# Side chain by side chain: a minibinder for a bacterial dUTPase

Our target is deoxyuridine 5'-triphosphate nucleotidohydrolase from Xanthomonas oryzae pv. oryzae.

Target sequence: MSTPTQSLQVKLLDPRFGDLWPLPAYATESSAGMDLRAALEAPMTLQPGDAALIPSGIAIHLADPQLCAVILPRSGLGHRHGIVLGNGTGLIDADYQGPLLISTWNRGREAFTIEPGDRIAQLVILPIVRAGLQVVDTFVDSARGAGGFGHTGVR

Starting minibinder: GVEEIFKKFEGFEDRKIYAKALYEAIQKLLKEKGISTPNLEQLYKYVEKSKMDKEDITSFFKQYLKQVLNR

The predicted pose of the binder on its target:
Amino acid sequence: MSTPTQSLQVKLLDPRFGDLWPLPAYATESSAGMDLRAALEAPMTLQPGDAALIPSGIAIHLADPQLCAVILPRSGLGHRHGIVLGNGTGLIDADYQGPLLISTWNRGREAFTIEPGDRIAQLVILPIVRAGLQVVDTFVDSARGAGGFGHTGVR
Amino acid sequence: GVEEIFKKFEGFEDRKIYAKALYEAIQKLLKEKGISTPNLEQLYKYVEKSKMDKEDITSFFKQYLKQVLNR
């Protein structure tokens, strides 16, 4: 049984989508994130330590408060070139409808040039649970299974 | 400060005039604070060529200021 795809409302804010650039997509059926592209008009070079806000060319609307979206770095760019997110992780609330900007930071030791349309981050849609707080003085001990009756039979 | 900029130009109906007014005011504000304006001019030129409506432009520049001033 395939898992149903959650519908995501997207505004294409850059006319290059549908022509020079495909819509954001998952690379494989098992991919957790969609690649986000640098919606630049010209190449941008980040020196070591530089940060810039780079448009993604899209806006999204999750609408469902049981969902959030996160912008994460691409592991290859982060590991090999030191290109990561300046805000760590971009968290997008369900009611946010504005353009997605990618806070891009060169934590590496060499200059890195981003070309228009480069895939520089990824977007992941996550189910979330909103918590109601229950204030307590103590926690109920949960360690019984690890140190209790059952541990004698397994070792 | 920052909210005054967006309120001042709120009545501008043309998106390009609105974007230009915001860009110039933000550039002036940051210069007065001695804060660099990383890629601000490039972002403004992008906004002009984009399909952003007025609300998108507002959110875009608010995001820019939040990151430049707070982080």

Every structure and outcome we discuss is a computed prediction, and none has been checked by experiment.

## 1. M52V and D56F

Owing to M52V and D56F, the predicted complex weakens drastically. In the starting binder, Met52 rests against target Leu13 and Pro99, while Asp56 forms a salt bridge with target Lys11. The variant cannot be placed reliably, so we have no new contacts to read. The starting design remains our parent sequence.

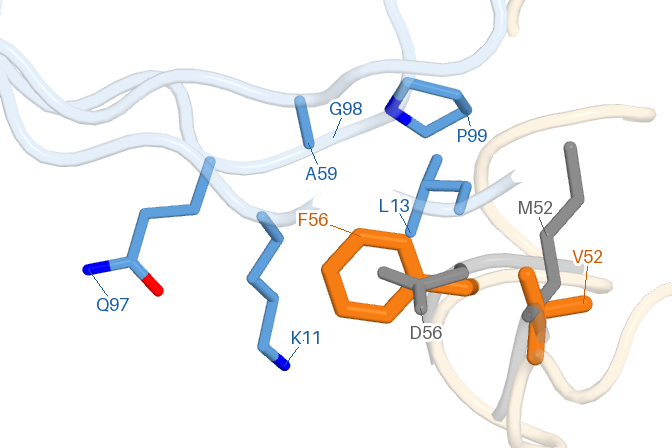
D56F and M52V near target Lys11, Leu13 and Pro99, with old side chains gray, new ones orange and target residues blue. Only one of the repeated predictions is pictured each time, with dashes for its possible hydrogen bonds; the text follows the consensus of the predictions, so the two can differ.

## 2. Y46M and Q63V

Bearing Y46M and Q63V, the binder is predicted to bind less strongly. Its Met46 keeps target Pro55 but loses Ala39 and the hydrogen bond to Asp14. Its Val63 cannot make glutamine's hydrogen bonds to target Tyr96 and the Pro99 backbone. Either loss of polar pairing could matter.

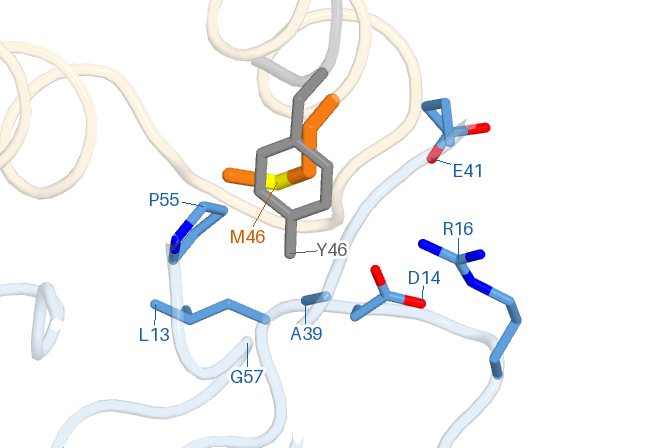
Y46M beside target Asp14, Ala39 and Pro55.

## 3. Q42F and K49R

It seems that Q42F and K49R, both in helix 3, are unfavorable to predicted binding. Binder Phe42 gains contact with target Leu40 and Met44, and Arg49 preserves the salt bridge to target Glu41. However, packing against target Glu41 and Leu101 diminishes, which may outweigh the gain.

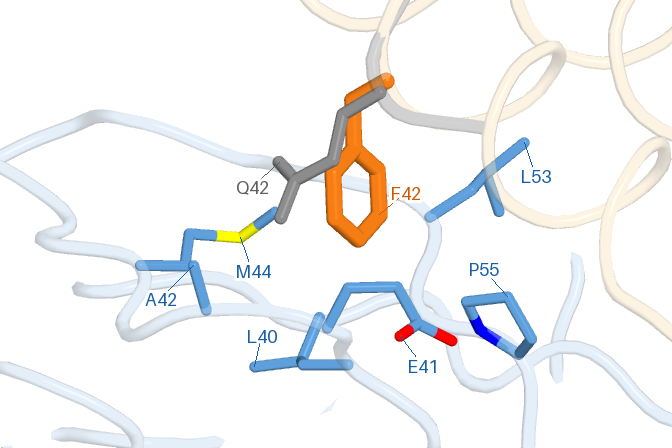
Q42F beside target Leu40 and Met44.

## 4. Q42M and Q67F

Following Q42M and Q67F, we expect the target to be bound better. On binder helix 4, Phe67 spreads across Ala51, Ala52 and Leu53 of a target strand, where glutamine reaches only Leu53. Binder Met42 settles against target Met44. The added nonpolar contact plausibly outweighs losses elsewhere, including binder Asn39's hydrogen bond to the target backbone. This becomes our parent sequence.

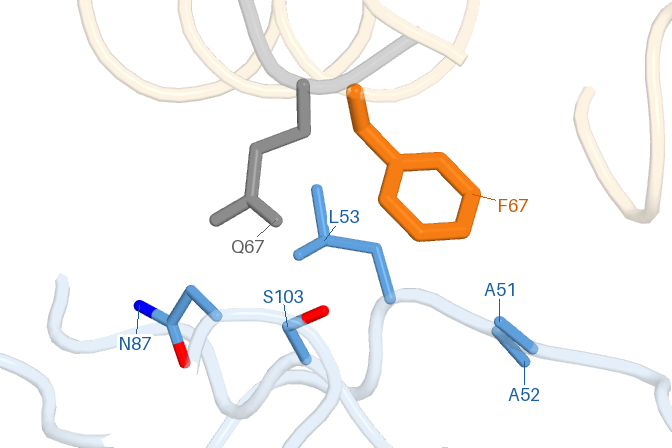
Q67F beside target Ala51, Ala52 and Leu53.

## 5. M42Y and Y64I

With M42Y and Y64I, predicted affinity probably stays level with the parent sequence. Binder Tyr42 hydrogen-bonds to the backbone of target Leu53, and binder Ile64 leans on that leucine. Meanwhile, the salt bridge to target Glu41 disappears, so gains and losses may cancel. We keep the parent sequence.

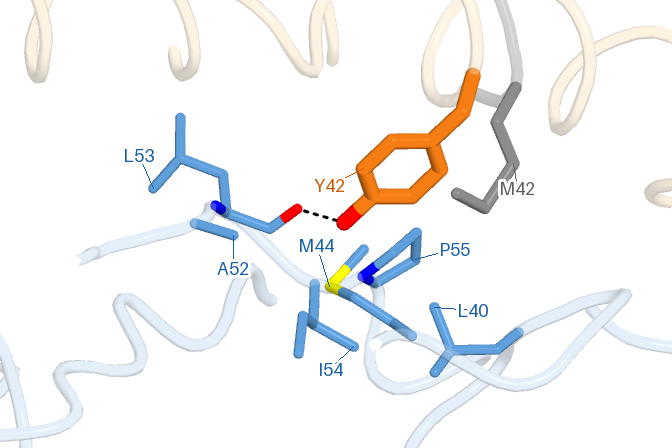
M42Y among target Leu40, Met44 and Leu53.

## 6. M52L and F67N

Owing to M52L and F67N, the modelled complex weakens sharply, leaving no trustworthy arrangement to inspect. Asparagine seems a poor match for the nonpolar patch around target Leu53, and branched leucine may not fit where flexible methionine does. We cannot separate those effects.

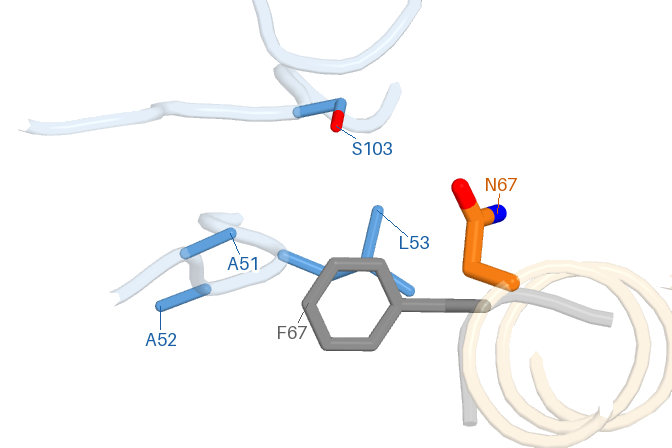
F67N near target Ala51, Ala52 and Leu53.

## 7. Y46R and D56W

Bearing Y46R and D56W, the binder is expected to bind far less strongly. We remove both the ring that meets target Asp14, Ala39 and Pro55 and the charge that pairs with target Lys11. Where the replacements sit is uncertain, because no convincing complex emerges.

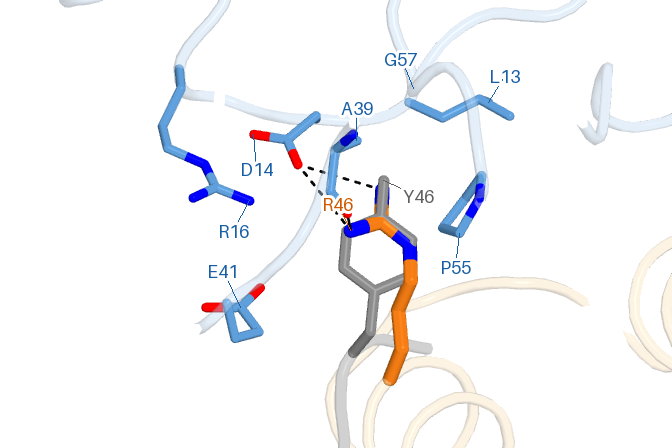
Y46R near target Asp14, Arg16 and Pro55.

## 8. Q63F and F67V

Placed in the parent sequence, Q63F and F67V seem unfavorable to predicted binding. Binder Phe63 still touches target Leu101 but cannot hydrogen-bond to Tyr96 or Pro99. The smaller Val67 reaches only target Leu53. Helix 4 apparently loses both polar anchoring and nonpolar coverage.

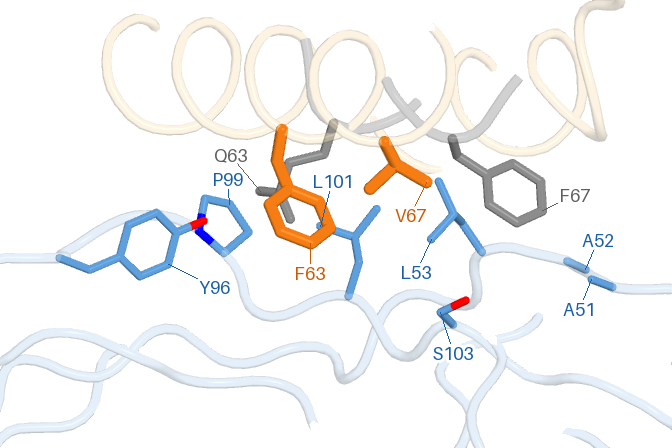
Q63F and F67V with target Leu53, Tyr96 and Leu101.

## 9. M42L and M52V

With M42L and M52V, computed affinity probably sinks far below that of the parent sequence. Binder Leu42 only grazes target Met44, and Val52 keeps target Leu13 but loses Pro99. Salt bridges from binder Lys49 and Asp53 also vanish. Methionine's reach may matter at either position.

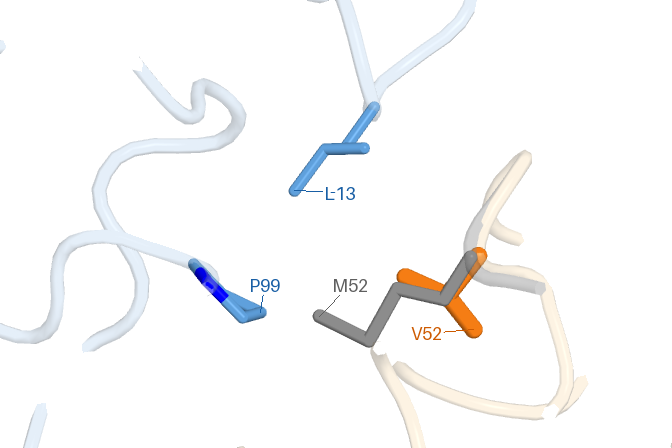
M52V beside target Leu13 and Pro99.

## 10. Q63K and F67S

Following Q63K and F67S, we expect the target to be bound much worse. Binder Lys63 stays against target Leu101 without glutamine's hydrogen bonds, and little Ser67 hardly reaches target Leu53. Compared with variant 8, even less of that nonpolar patch is covered, which may contribute to the larger setback.

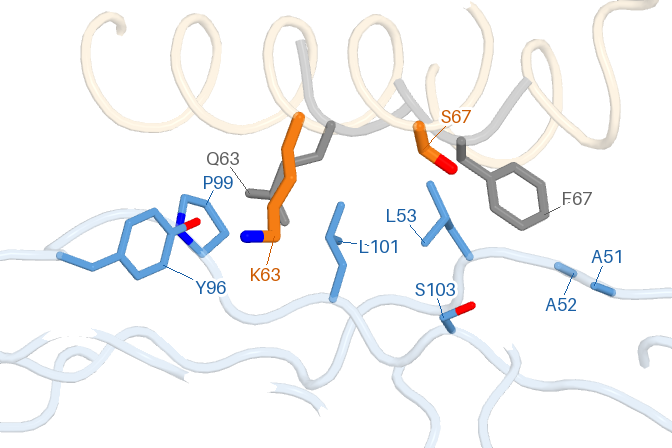
Q63K and F67S with target Leu53, Tyr96 and Leu101.

## 11. L43I and D56F

Owing to L43I and D56F, the predicted complex weakens greatly. Binder Phe56 touches a broad surface, including target Leu13, Ala59 and the Gln97 to Pro99 loop, but forfeits the salt bridge to Lys11. Binder Ile43 loses target Pro55. Notice that a wider footprint need not make a better design.

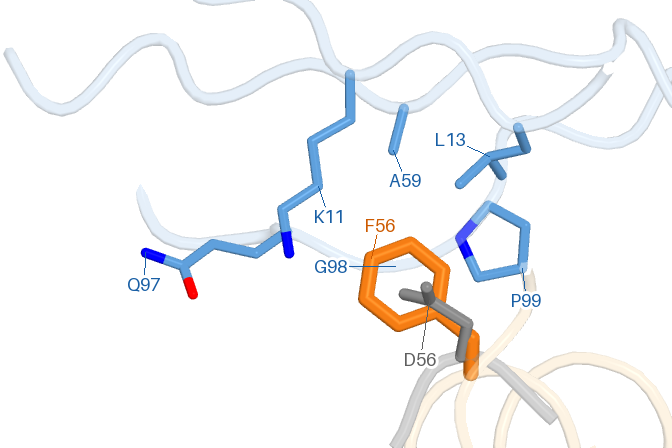
D56F among target Lys11, Leu13, Gln97 and Pro99.

## 12. K51L and F67M

Bearing K51L and F67M, the binder is predicted to bind slightly less strongly. In its loop, Leu51 retains the hydrogen bond to target Leu13, which joins backbone to backbone, and adds contact with Asp14. Its Met67 holds target Leu53 but releases Ala51 and Ala52, a possible source of the small cost.

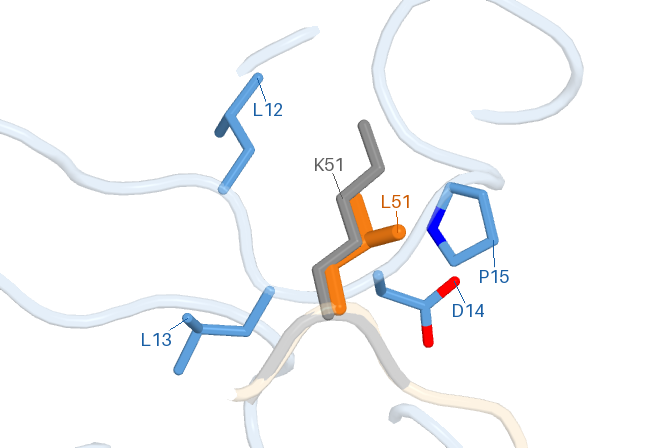
K51L beside target Leu13, Asp14 and Pro15.

## 13. S59W and Q63W

It seems that S59W and Q63W are unfavorable to modelled binding. Binder Trp59 lies against target Tyr96 and Gly98, and Trp63 bonds to the target's Leu101 backbone. Yet the hydrogen bonds to target Tyr96 are gone, and binder Phe67 slips off target Ala51 and Ala52. Perhaps the bulky rings displace helix 4.

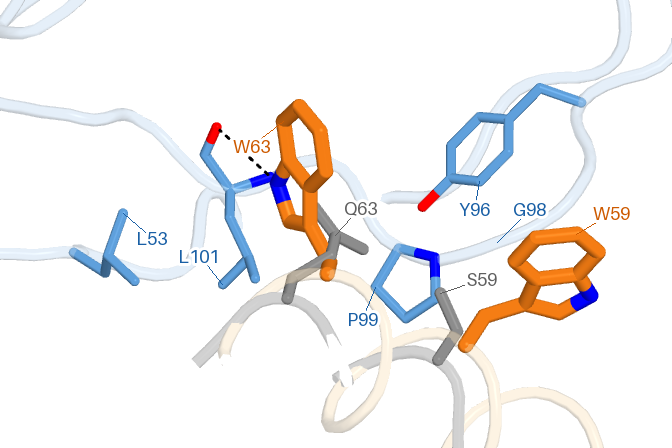
Q63W and S59W near target Tyr96, Gly98 and Leu101.

## 14. K51M and F67L

Following K51M and F67L, we expect the target to be bound worse than by the parent sequence. Binder Met51 preserves the backbone link, while Leu67 covers only target Leu53. This resembles variant 12, but the salt bridge to target Glu41 also breaks, possibly explaining the clearer decline.

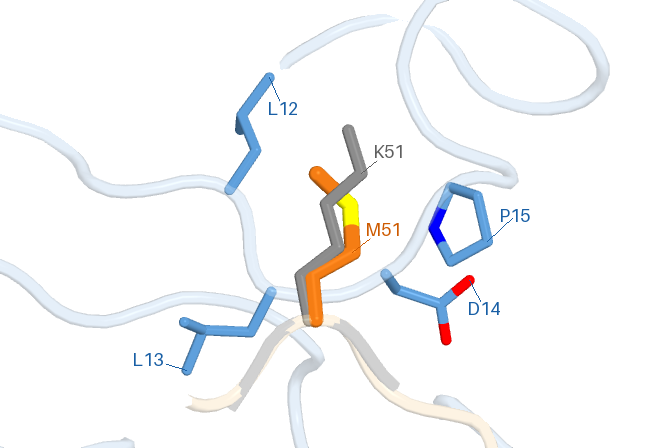
K51M beside target Leu13, Asp14 and Pro15.

## 15. N39Y and K51I

With N39Y and K51I, predicted affinity probably falls below that of the parent sequence. Binder Tyr39 adds hydrogen bonds to target Asp50 and the Thr45 backbone, and Ile51 stays linked to target Leu13. But binder Tyr46, Lys49 and Ser59 all lose polar interactions, suggesting a local gain paid for elsewhere.

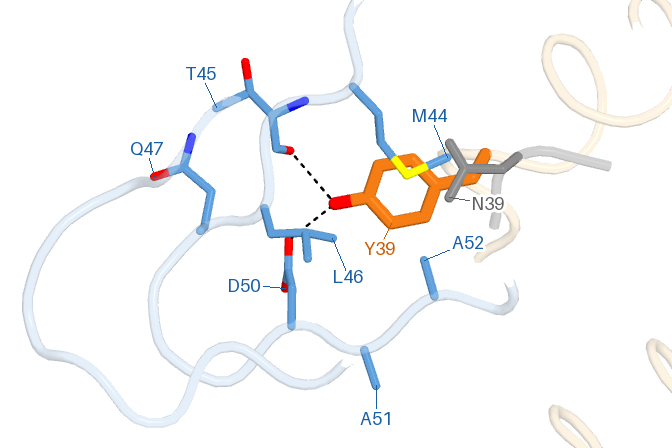
N39Y among target Met44, Thr45 and Asp50.

## 16. L43V and D56F

Owing to L43V and D56F, the computed complex weakens severely. Binder Val43 loses target Pro55, and Phe56 touches target Lys11 without offering it a countercharge. Binder Asp53 loses its bridge to that lysine too. As in variant 11, extra packing apparently cannot make up for what is removed.

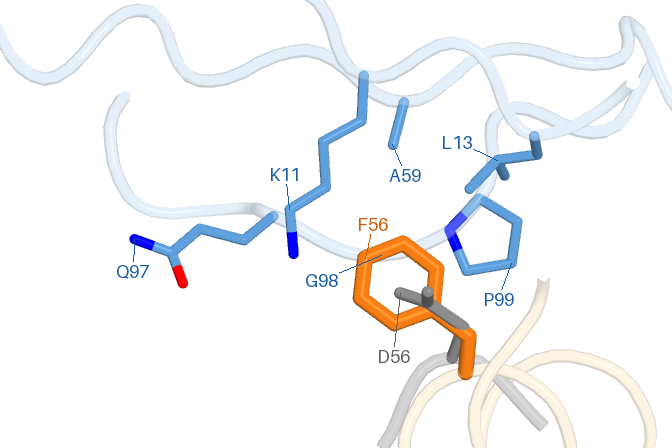
D56F with target Lys11, Ala59 and Pro99.

## 17. K51R and Y64Q

Bearing K51R and Y64Q, the binder is predicted to bind slightly more strongly. Its Arg51 keeps lysine's contacts with target Leu13 and Pro15. Its Gln64 rests on target Leu53 and hydrogen-bonds to that residue's backbone, where tyrosine only brushes past. Hydrogen bonds lost from binder Tyr46, Ser59 and Gln63 may limit the gain. We adopt this as the parent sequence.

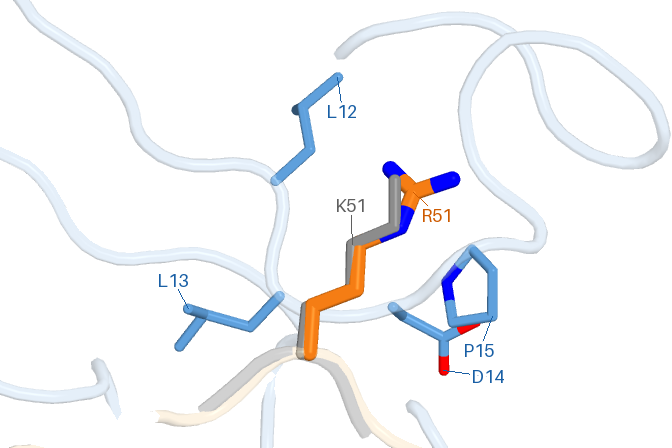
K51R beside target Leu12, Leu13 and Pro15.

## 18. R51W and D56K

In this parent sequence, R51W and D56K seem highly unfavorable to predicted binding, and no dependable binding mode appears. Binder Lys56 would put a positive charge beside target Lys11, so repulsion is a reasonable guess, although tryptophan could also disturb the binder's loop.

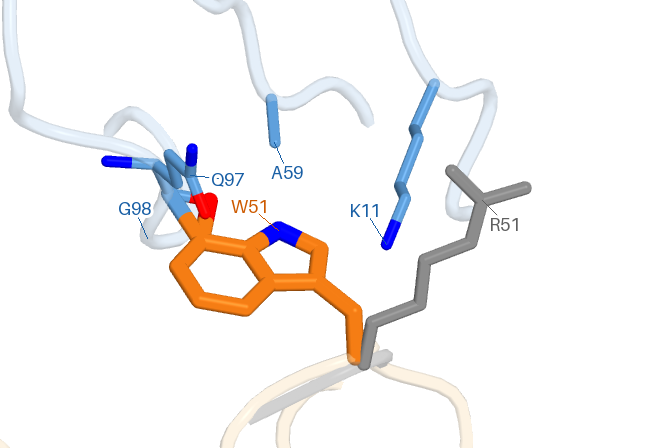
R51W, with the old binder overlaid on the new pose and target Lys11, Ala59, Gln97 and Gly98 drawn.

## 19. D56E and R71Q

With D56E and R71Q, predicted affinity probably rises slightly above that of the parent sequence. Binder Glu56 keeps the salt bridge to target Lys11 and the contact with Pro99. The binder's last residue goes from marginal contact to nothing persistent, while its Met42 gains target Glu41. These small shifts do not clearly explain the improvement. We carry both changes forward.

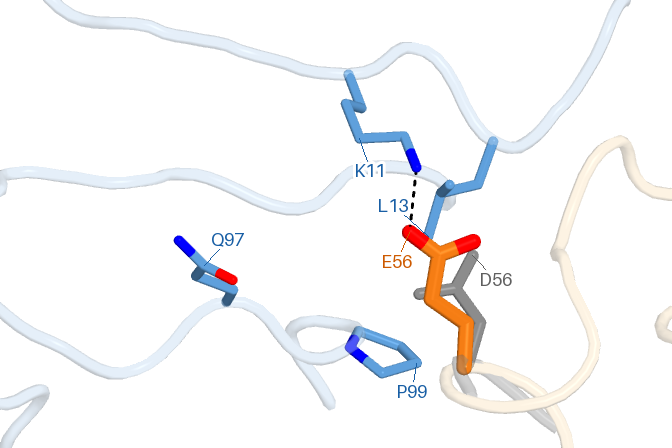
D56E beside target Lys11 and Pro99.

## What this target wants

Our best design is variant 19, which combines Q42M, K51R, D56E, Y64Q, Q67F and R71Q. Its modelled interface is confident, and it is predicted to bind far better than the starting design.

Final sequence: GVEEIFKKFEGFEDRKIYAKALYEAIQKLLKEKGISTPNLEMLYKYVEKSRMDKEEITSFFKQQLKFVLNQ

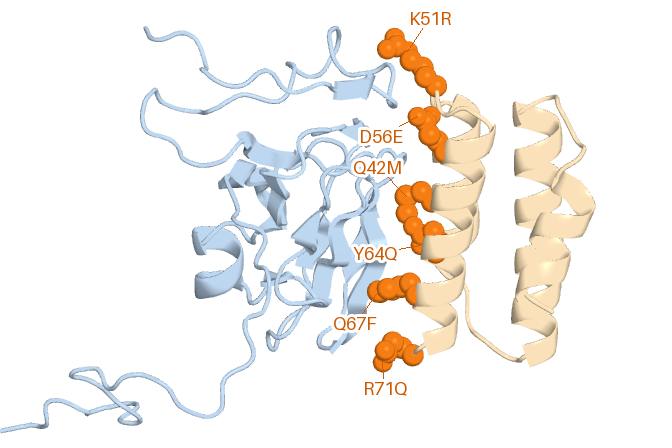
The whole final complex, with the target pale blue, the binder pale orange and side chains that differ from the start as orange spheres.

Because the changes come in pairs, our lessons about single positions are inferences. On binder helix 4, the predictions favor an acid at 56 facing target Lys11, and phenylalanine at 67 across target Ala51 to Leu53. They also favor glutamines at 63 and 64, bonding to target Tyr96 and the Leu53 backbone respectively. Binder Phe60, never varied, rests on target Pro55 and Leu101.

In the binder's loop, they favor Met52 spanning target Leu13 and Pro99, with the unvaried Asp53 also pairing with target Lys11. Position 51 holds on through its backbone and appears more tolerant. On helix 3, they favor methionine or perhaps tyrosine at 42 against target Met44, Leu43 and Tyr46 over target Pro55, and Lys49 opposite target Glu41.

What should we avoid? The predictions argue against aromatic or positive side chains at binder position 56, branched ones at 52, smaller ones at 67, and trading the hydrogen bonding of Gln63 for bulk.